Mutating a minibinder against a ferritin/DPS domain protein

The target was a ferritin/DPS protein domain-containing protein from a viral metagenome, and the sequence used may represent a single domain. Its binding site was a mostly helical surface bordered by loops.

Target sequence: MEEDKLIEYYLGLLGQIKLYHWSVMKYSKHVALDNLHSNLSDNIDKFVECYIGKYNKQPLPIFTINTTATSYTANIIGYLETQRENLKKIRNQLAKSTDLQNIIDEMTGNINQAVYLIKLE

Starting minibinder, 66 residues: GEINISAILIGPDAALIIANEDDKLTILSAKVRIVNDDKVVDFTFKKHVYRNIFKKDGSEIMERIQ

This is the structural model for those sequences.
């Protein structure tokens, strides 16, 4: 199923942010990443539900995501910047679905805010 | 029509390929290889083989190789 690859990407993004949230030593970053995780979780839920509803798809079947391949970087800001570029590429492929694009723009905004907060002392 | 293809690095050895042809999306996964510090992704779409190269300097090149 084609959308399962995008869903795996979104769930991987949430998982990595949760891992960063648990790994940081500074309380302000801990809170910023917790908030980012919560906001992105809501955005992704809405995206998937809107996609299913818009295209009259069947409810998603239960499928297994593969988490055995791990990617680690200590550069949280670099990771988030890369995810903004990834979301931009996804956004550009949805040119006829401005409703889905708006959800991605909210995700990008949430990442922008988190990058700002993480850079604070 | 027009075909628009994007490649996205989603892990150290994995990429997502998103192609749009006349508002029909195709989403593929592909493996990443390291060649001379570049990340190289080969994938098949509509019976053609493509290569996307993520250069060390941050630029990208996509070409049809077959």

In the starting model, binder strand 1 made backbone hydrogen bonds with target N86 and K89, while strands 2 and 3 lay against target K5, L6, I90 and Q93. All structures and effects described here were computed, and none was confirmed by experiment. Each variant was built from and compared with the best design so far, called the reference.

1. G11->R replaced a strand 1 glycine that had no consistent target contact. In its presence, predicted binding appeared greatly diminished. The binder could not be placed reliably, and the original contacts did not explain why.

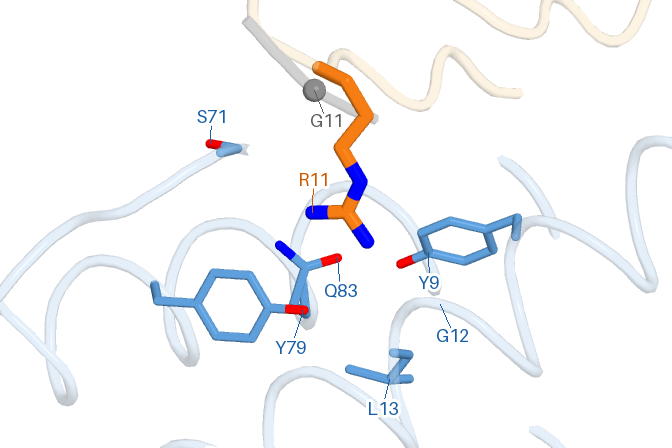
G11->R overlaid on the reference pose, with the old residue gray, the new one orange and target residues, including Y9, S71 and Y79, blue. Each close-up shows one of several predicted models, with close polar atoms joined by dashes; the description keeps to bonds found in a majority of the models.

2. S6->A removed a strand 1 hydrogen bond to target Q93, and I27->D replaced a strand 3 residue resting against target E2, K5 and L6. Applied to this binder, the pair was predicted to be highly detrimental to binding. No dependable complex emerged, and the two effects could not be separated.

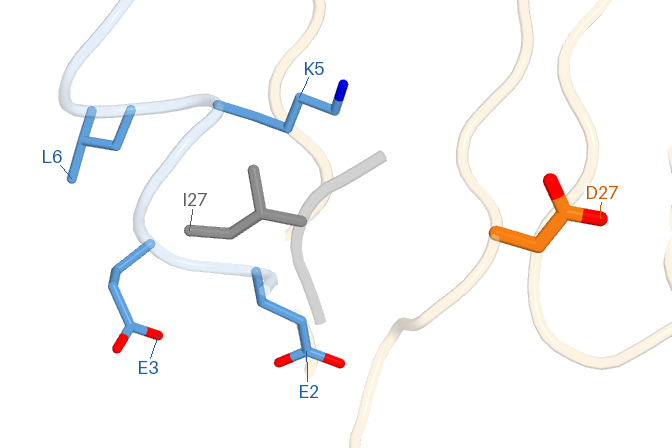
I27->D overlaid on the reference pose, beside target E2, E3, K5 and L6.

3. I27->D alone altered the same contact with target E2, K5 and L6. The variant was expected to bind far less avidly than the reference. Its placement was uncertain. In this background, exchanging a hydrophobic side chain for a charge probably cost packing without compensation.

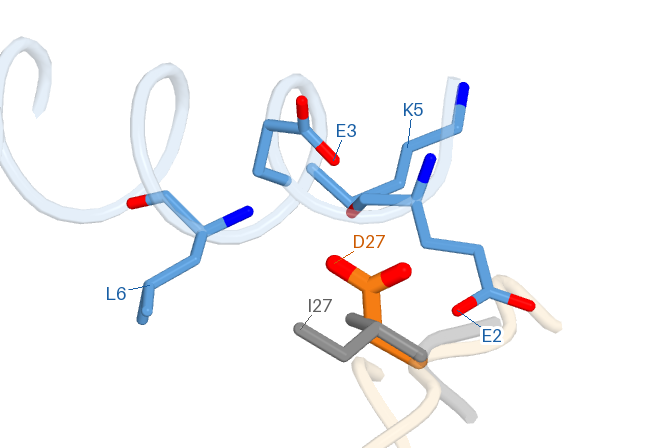
I27->D superimposed on the reference, with target E2, E3, K5 and L6.

4. S6->A and G11->R combined removal of the hydrogen bond to target Q93 with replacement of the noncontacting glycine. Within strand 1, these mutations strongly disfavored modelled binding. No reliable arrangement was found, as with G11->R alone, so the variant revealed little about alanine.

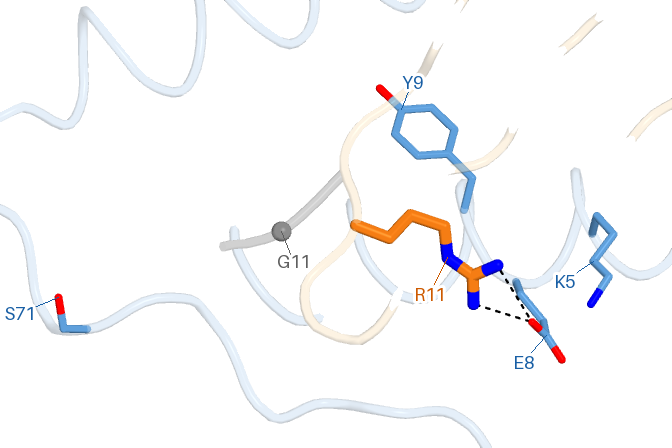
G11->R with target K5, E8, Y9 and S71.

5. L9->Y changed a strand 1 residue whose backbone hydrogen-bonded to target N86. Compared with the reference, it was predicted to roughly preserve affinity. The bond persisted, although binder P12 lost contact with target S71. A backbone interaction probably left some freedom in the side chain. The mutation was not kept.

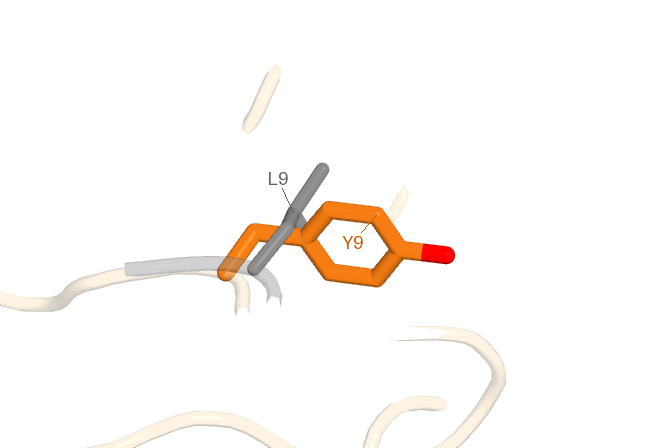
L9->Y, with no target residue near enough to draw.

6. I5->N changed a strand 1 residue grazing target Q93, P12->N a loop residue against target T70 and S71, and E60->Q the strand 7 salt-bridge partner of target K89. As far as predicted binding went, the set was highly detrimental. The complex was poorly defined. Loss of the charge or of proline's rigidity may have contributed.

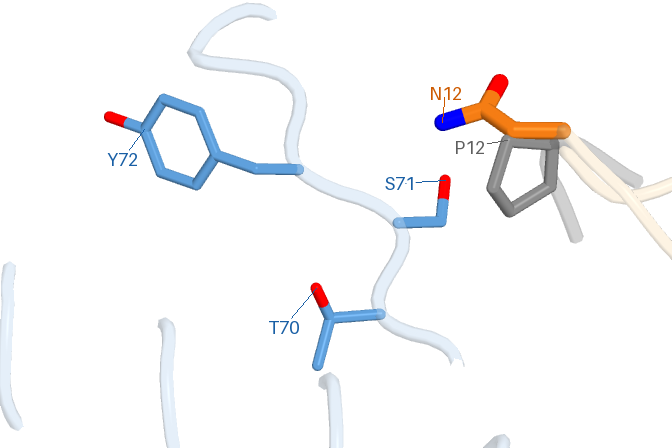
P12->N overlaid on the reference pose, near target T70, S71 and Y72.

7. N4->Y enlarged a strand 1 residue that brushed target Q93, and I18->A shortened a strand 2 residue packed against target I90 and Q93. In their presence, computed binding appeared diminished. The model gave no trustworthy placement. Alanine may have left a hydrophobic gap, but the tyrosine could also have been responsible.

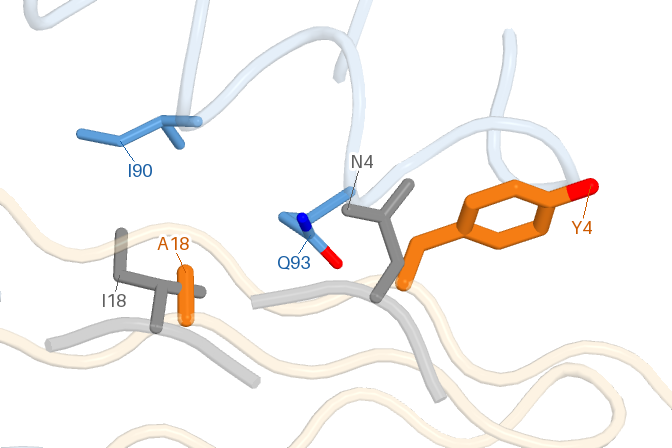
N4->Y and I18->A with target I90 and Q93.

8. L25->V and S29->G trimmed strand 3 contacts with target Q93 and K5, respectively, while F54->E changed a strand 6 residue skimming target K89. Together they were predicted to be very detrimental to binding. With no reliable structure, reduced packing could not be distinguished from a destabilized sheet.

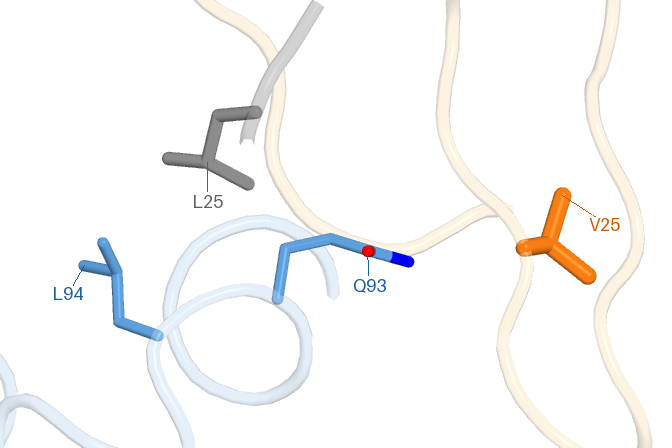
L25->V overlaid on the reference pose, near target Q93 and L94.

9. L16->Q in strand 2 and I27->N in strand 3 replaced residues covering target K5 and L6, with I27 also reaching E2. The variant was expected to bind less avidly than the reference. Its position was unresolved, but two amides may have been poor substitutes for nonpolar cover over target L6.

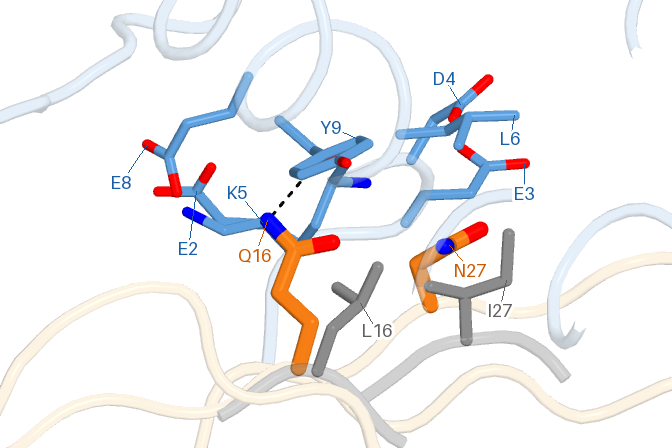
L16->Q and I27->N with target residues including E2, K5, L6 and Y9.

10. S6->L exchanged the serine bonded to target Q93 for a larger, nonpolar residue. This mutation within the binding region strongly disfavored predicted binding. No convincing complex formed, possibly because leucine was too bulky for the space beside Q93.

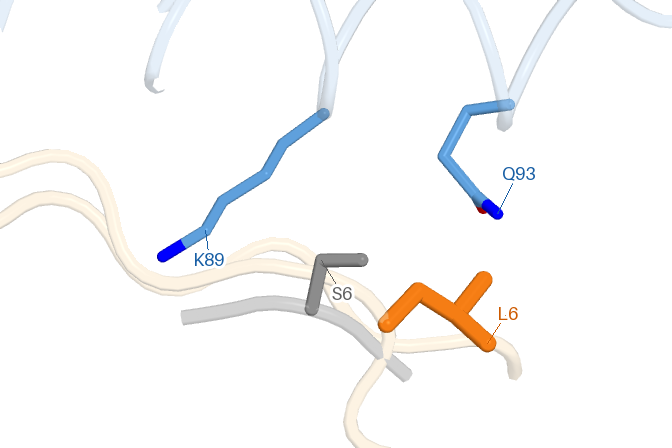
S6->L with target K89 and Q93.

11. N4->T and S6->A changed two strand 1 residues, the first grazing target Q93 and the second hydrogen-bonded to it. Compared with the reference, they were predicted to enhance affinity. Binder T4 now hydrogen-bonded to Q93 and A6 packed against it, although binder N20 lost its backbone bond to Q93 and P12 left target S71. Threonine may have taken over serine's polar role while alanine supplied a compact contact. This variant became the reference.

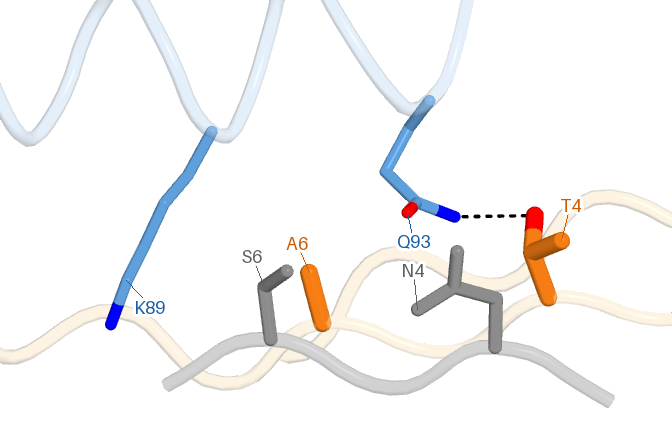
N4->T and S6->A with target K89 and Q93.

12. I8->L moved the branch point of a strand 1 side chain lying against target N86, K89 and I90. For modelled binding, the mutation was beneficial. Leucine kept those partners. Binder I10 gained a backbone hydrogen bond to target T68, and binder L25 and I27 gained packing against target Q93 and K5, respectively, while binder L16 lost target L6. The new shape perhaps let the sheet settle better. L8 was carried forward.

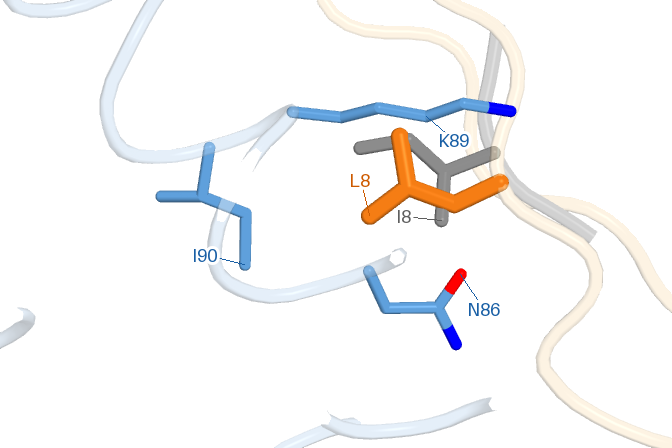
I8->L with target N86, K89 and I90.

13. F54->I removed the strand 6 ring that lightly touched target K89. In its presence, predicted binding appeared diminished. Isoleucine made no consistent target contact, but so marginal a loss did not readily explain the result.

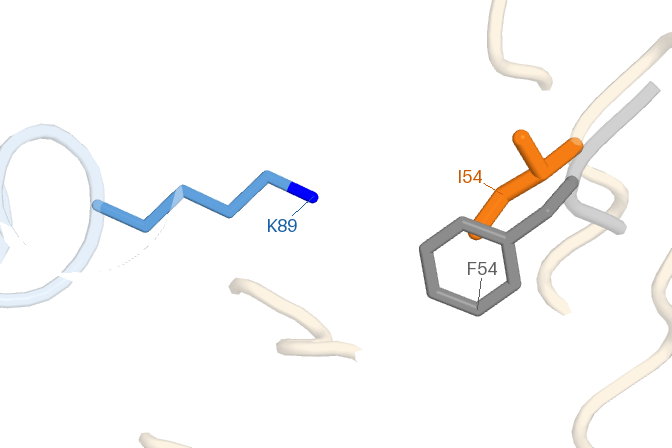
F54->I with target K89.

14. T4->D put a charge on a strand 1 residue hydrogen-bonded to target Q93. Applied to this binder, it was predicted to be detrimental to binding. Aspartate still made the bond, so the cost may have come from desolvating its charge or from its weaker preference for strands.

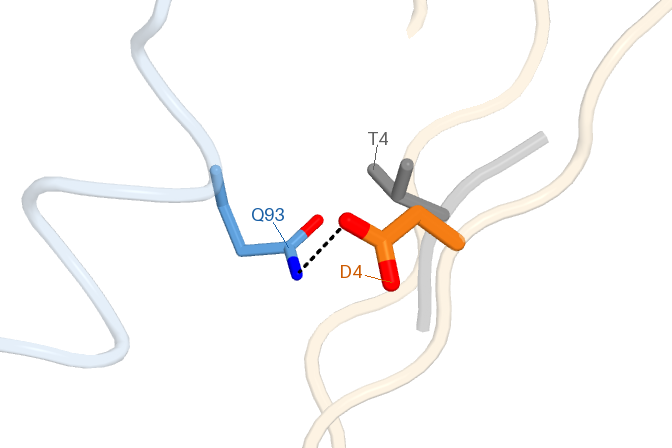
T4->D with target Q93.

15. N20->Q lengthened a strand 2 residue bonded to the backbone of target Q93, S29->D altered a contact with target K5, and E60->G removed the salt bridge to target K89. The variant was expected to bind much less avidly than the reference. It could not be positioned reliably. The missing salt bridge was one plausible cause among the three changes.

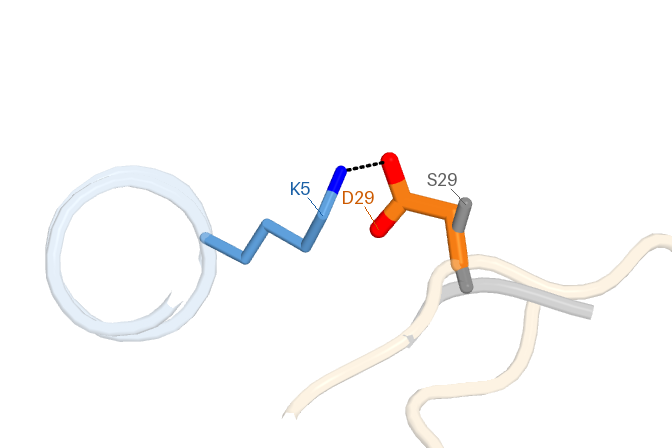
S29->D with target K5.

16. G11->R replaced the glycine, which now grazed target T68, I27->D replaced the contact with target E2, K5 and L6, and S29->Y enlarged the neighboring strand 3 residue against target K5. Within the binding region, this combination favored predicted binding. Binder D27 hydrogen-bonded to the backbone of target K5 and L6 and packed against E3 and K5, despite the like charge of target D4 nearby. Binder Y29 lay against target K5 and E8 and hydrogen-bonded to E8, whereas R11 only brushed target N66 and T68. Elsewhere, binder L16 gained target L6 and Y9, D23 bonded to target Y55, and I10 lost its bond to target T68. Aspartate suits the exposed backbone amides at the start of a helix, and Y29 or the previously retained mutations may have helped it reach them. G11->R and I27->D had each fared badly alone, so context evidently mattered. All three mutations entered the reference.

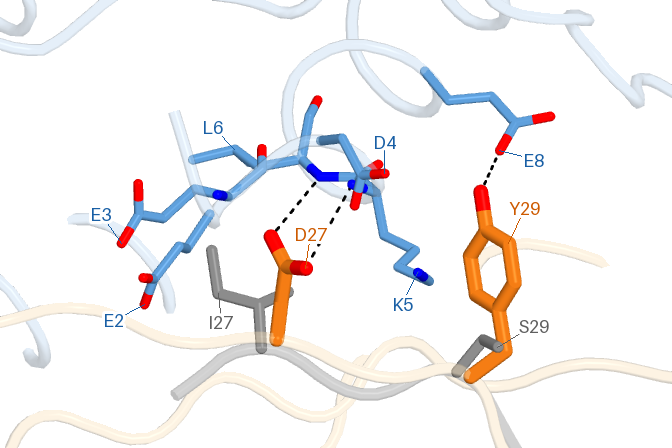
I27->D and S29->Y with target E2, E3, D4, K5, L6 and E8.

17. A6->S restored serine where alanine packed against target Q93, and L8->V shortened the residue contacting target N86, K89 and I90. As far as computed binding went, the pair was highly detrimental. S6 still touched Q93, but V8 no longer reached I90. The binder shifted, separating its L16 from target Y9 and its D23 from target Y55. Valine's shorter reach was a likely factor, although it was not tested alone.

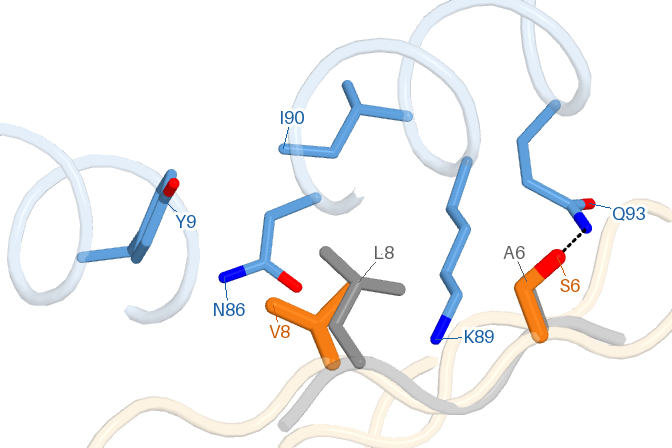
A6->S and L8->V with target Y9, N86, K89, I90 and Q93.

18. I5->L altered a faint contact with target Q93, I18->G removed the side chain against target I90 and Q93, and Y29->Q replaced the ring on target K5 and E8. In their presence, modelled binding appeared sharply diminished. No dependable placement remained, perhaps because packing was lost in two regions at once.

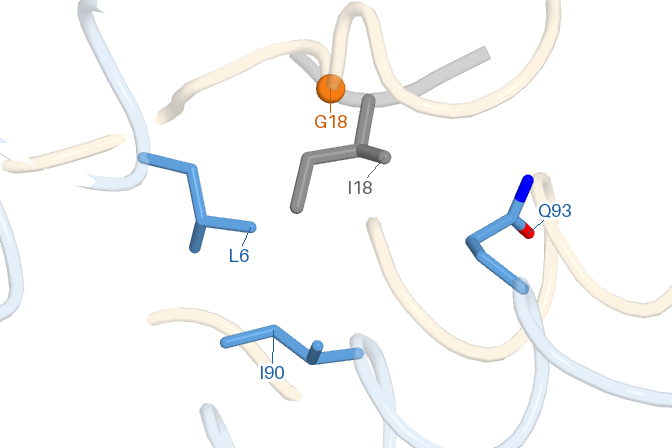
I18->G overlaid on the reference pose, with target L6, I90 and Q93.

19. E60->I replaced the strand 7 glutamate paired with target K89. Applied alone, it was predicted to be highly detrimental to binding. Isoleucine only grazed the lysine, suggesting that the salt bridge mattered, in agreement with the variants containing E60->Q and E60->G.

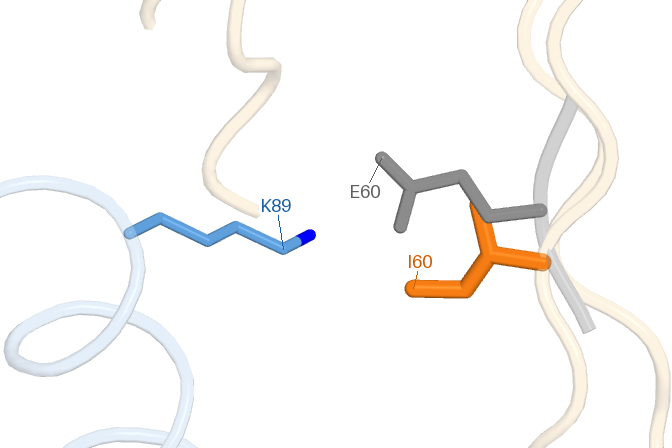
E60->I with target K89.

The best design was variant 16, carrying N4->T, S6->A, I8->L, G11->R, I27->D and S29->Y. Its interface was modelled with confidence, and its predicted binding was far better than that of the starting design.

Final sequence: GEITIAALLIRPDAALIIANEDDKLTDLYAKVRIVNDDKVVDFTFKKHVYRNIFKKDGSEIMERIQ

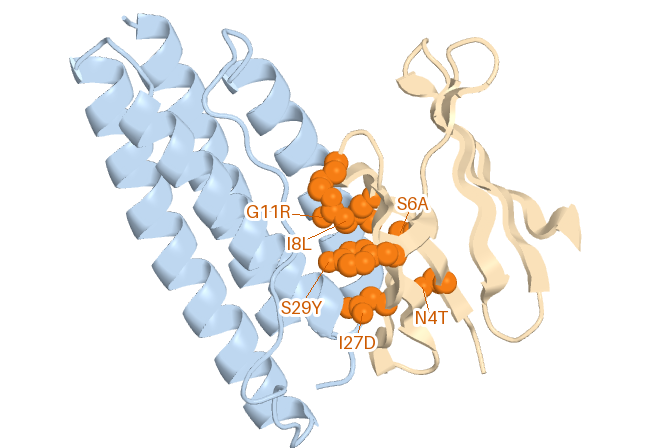
The final complex, with the target pale blue, the binder pale orange and side chains that differ from the start as orange spheres.

Against this target, the predictions favor a strand that makes backbone hydrogen bonds from binder positions 7 and 9 to target K89 and N86. They favor leucine at position 8 to reach target I90, glutamate at 60 to pair with target K89, and threonine at 4 together with alanine at 6 beside target Q93. Hydrophobic binder residues I10, L16, I18 and L25 supplied the surrounding packing, although none was mutated alone. Near the target's amino terminus, the favored design had aspartate at 27 bonding to the backbone and tyrosine at 29 against target K5 and E8, introduced together with arginine at 11.

The predictions argue against leucine at binder position 6, aspartate at 4, isoleucine at 54 and loss of the charge at 60. Less directly, they discourage shortening the side chains at 8 and 18. They also disfavor adding D27 or R11 singly to the starting design, since those residues were accommodated only in the final combination.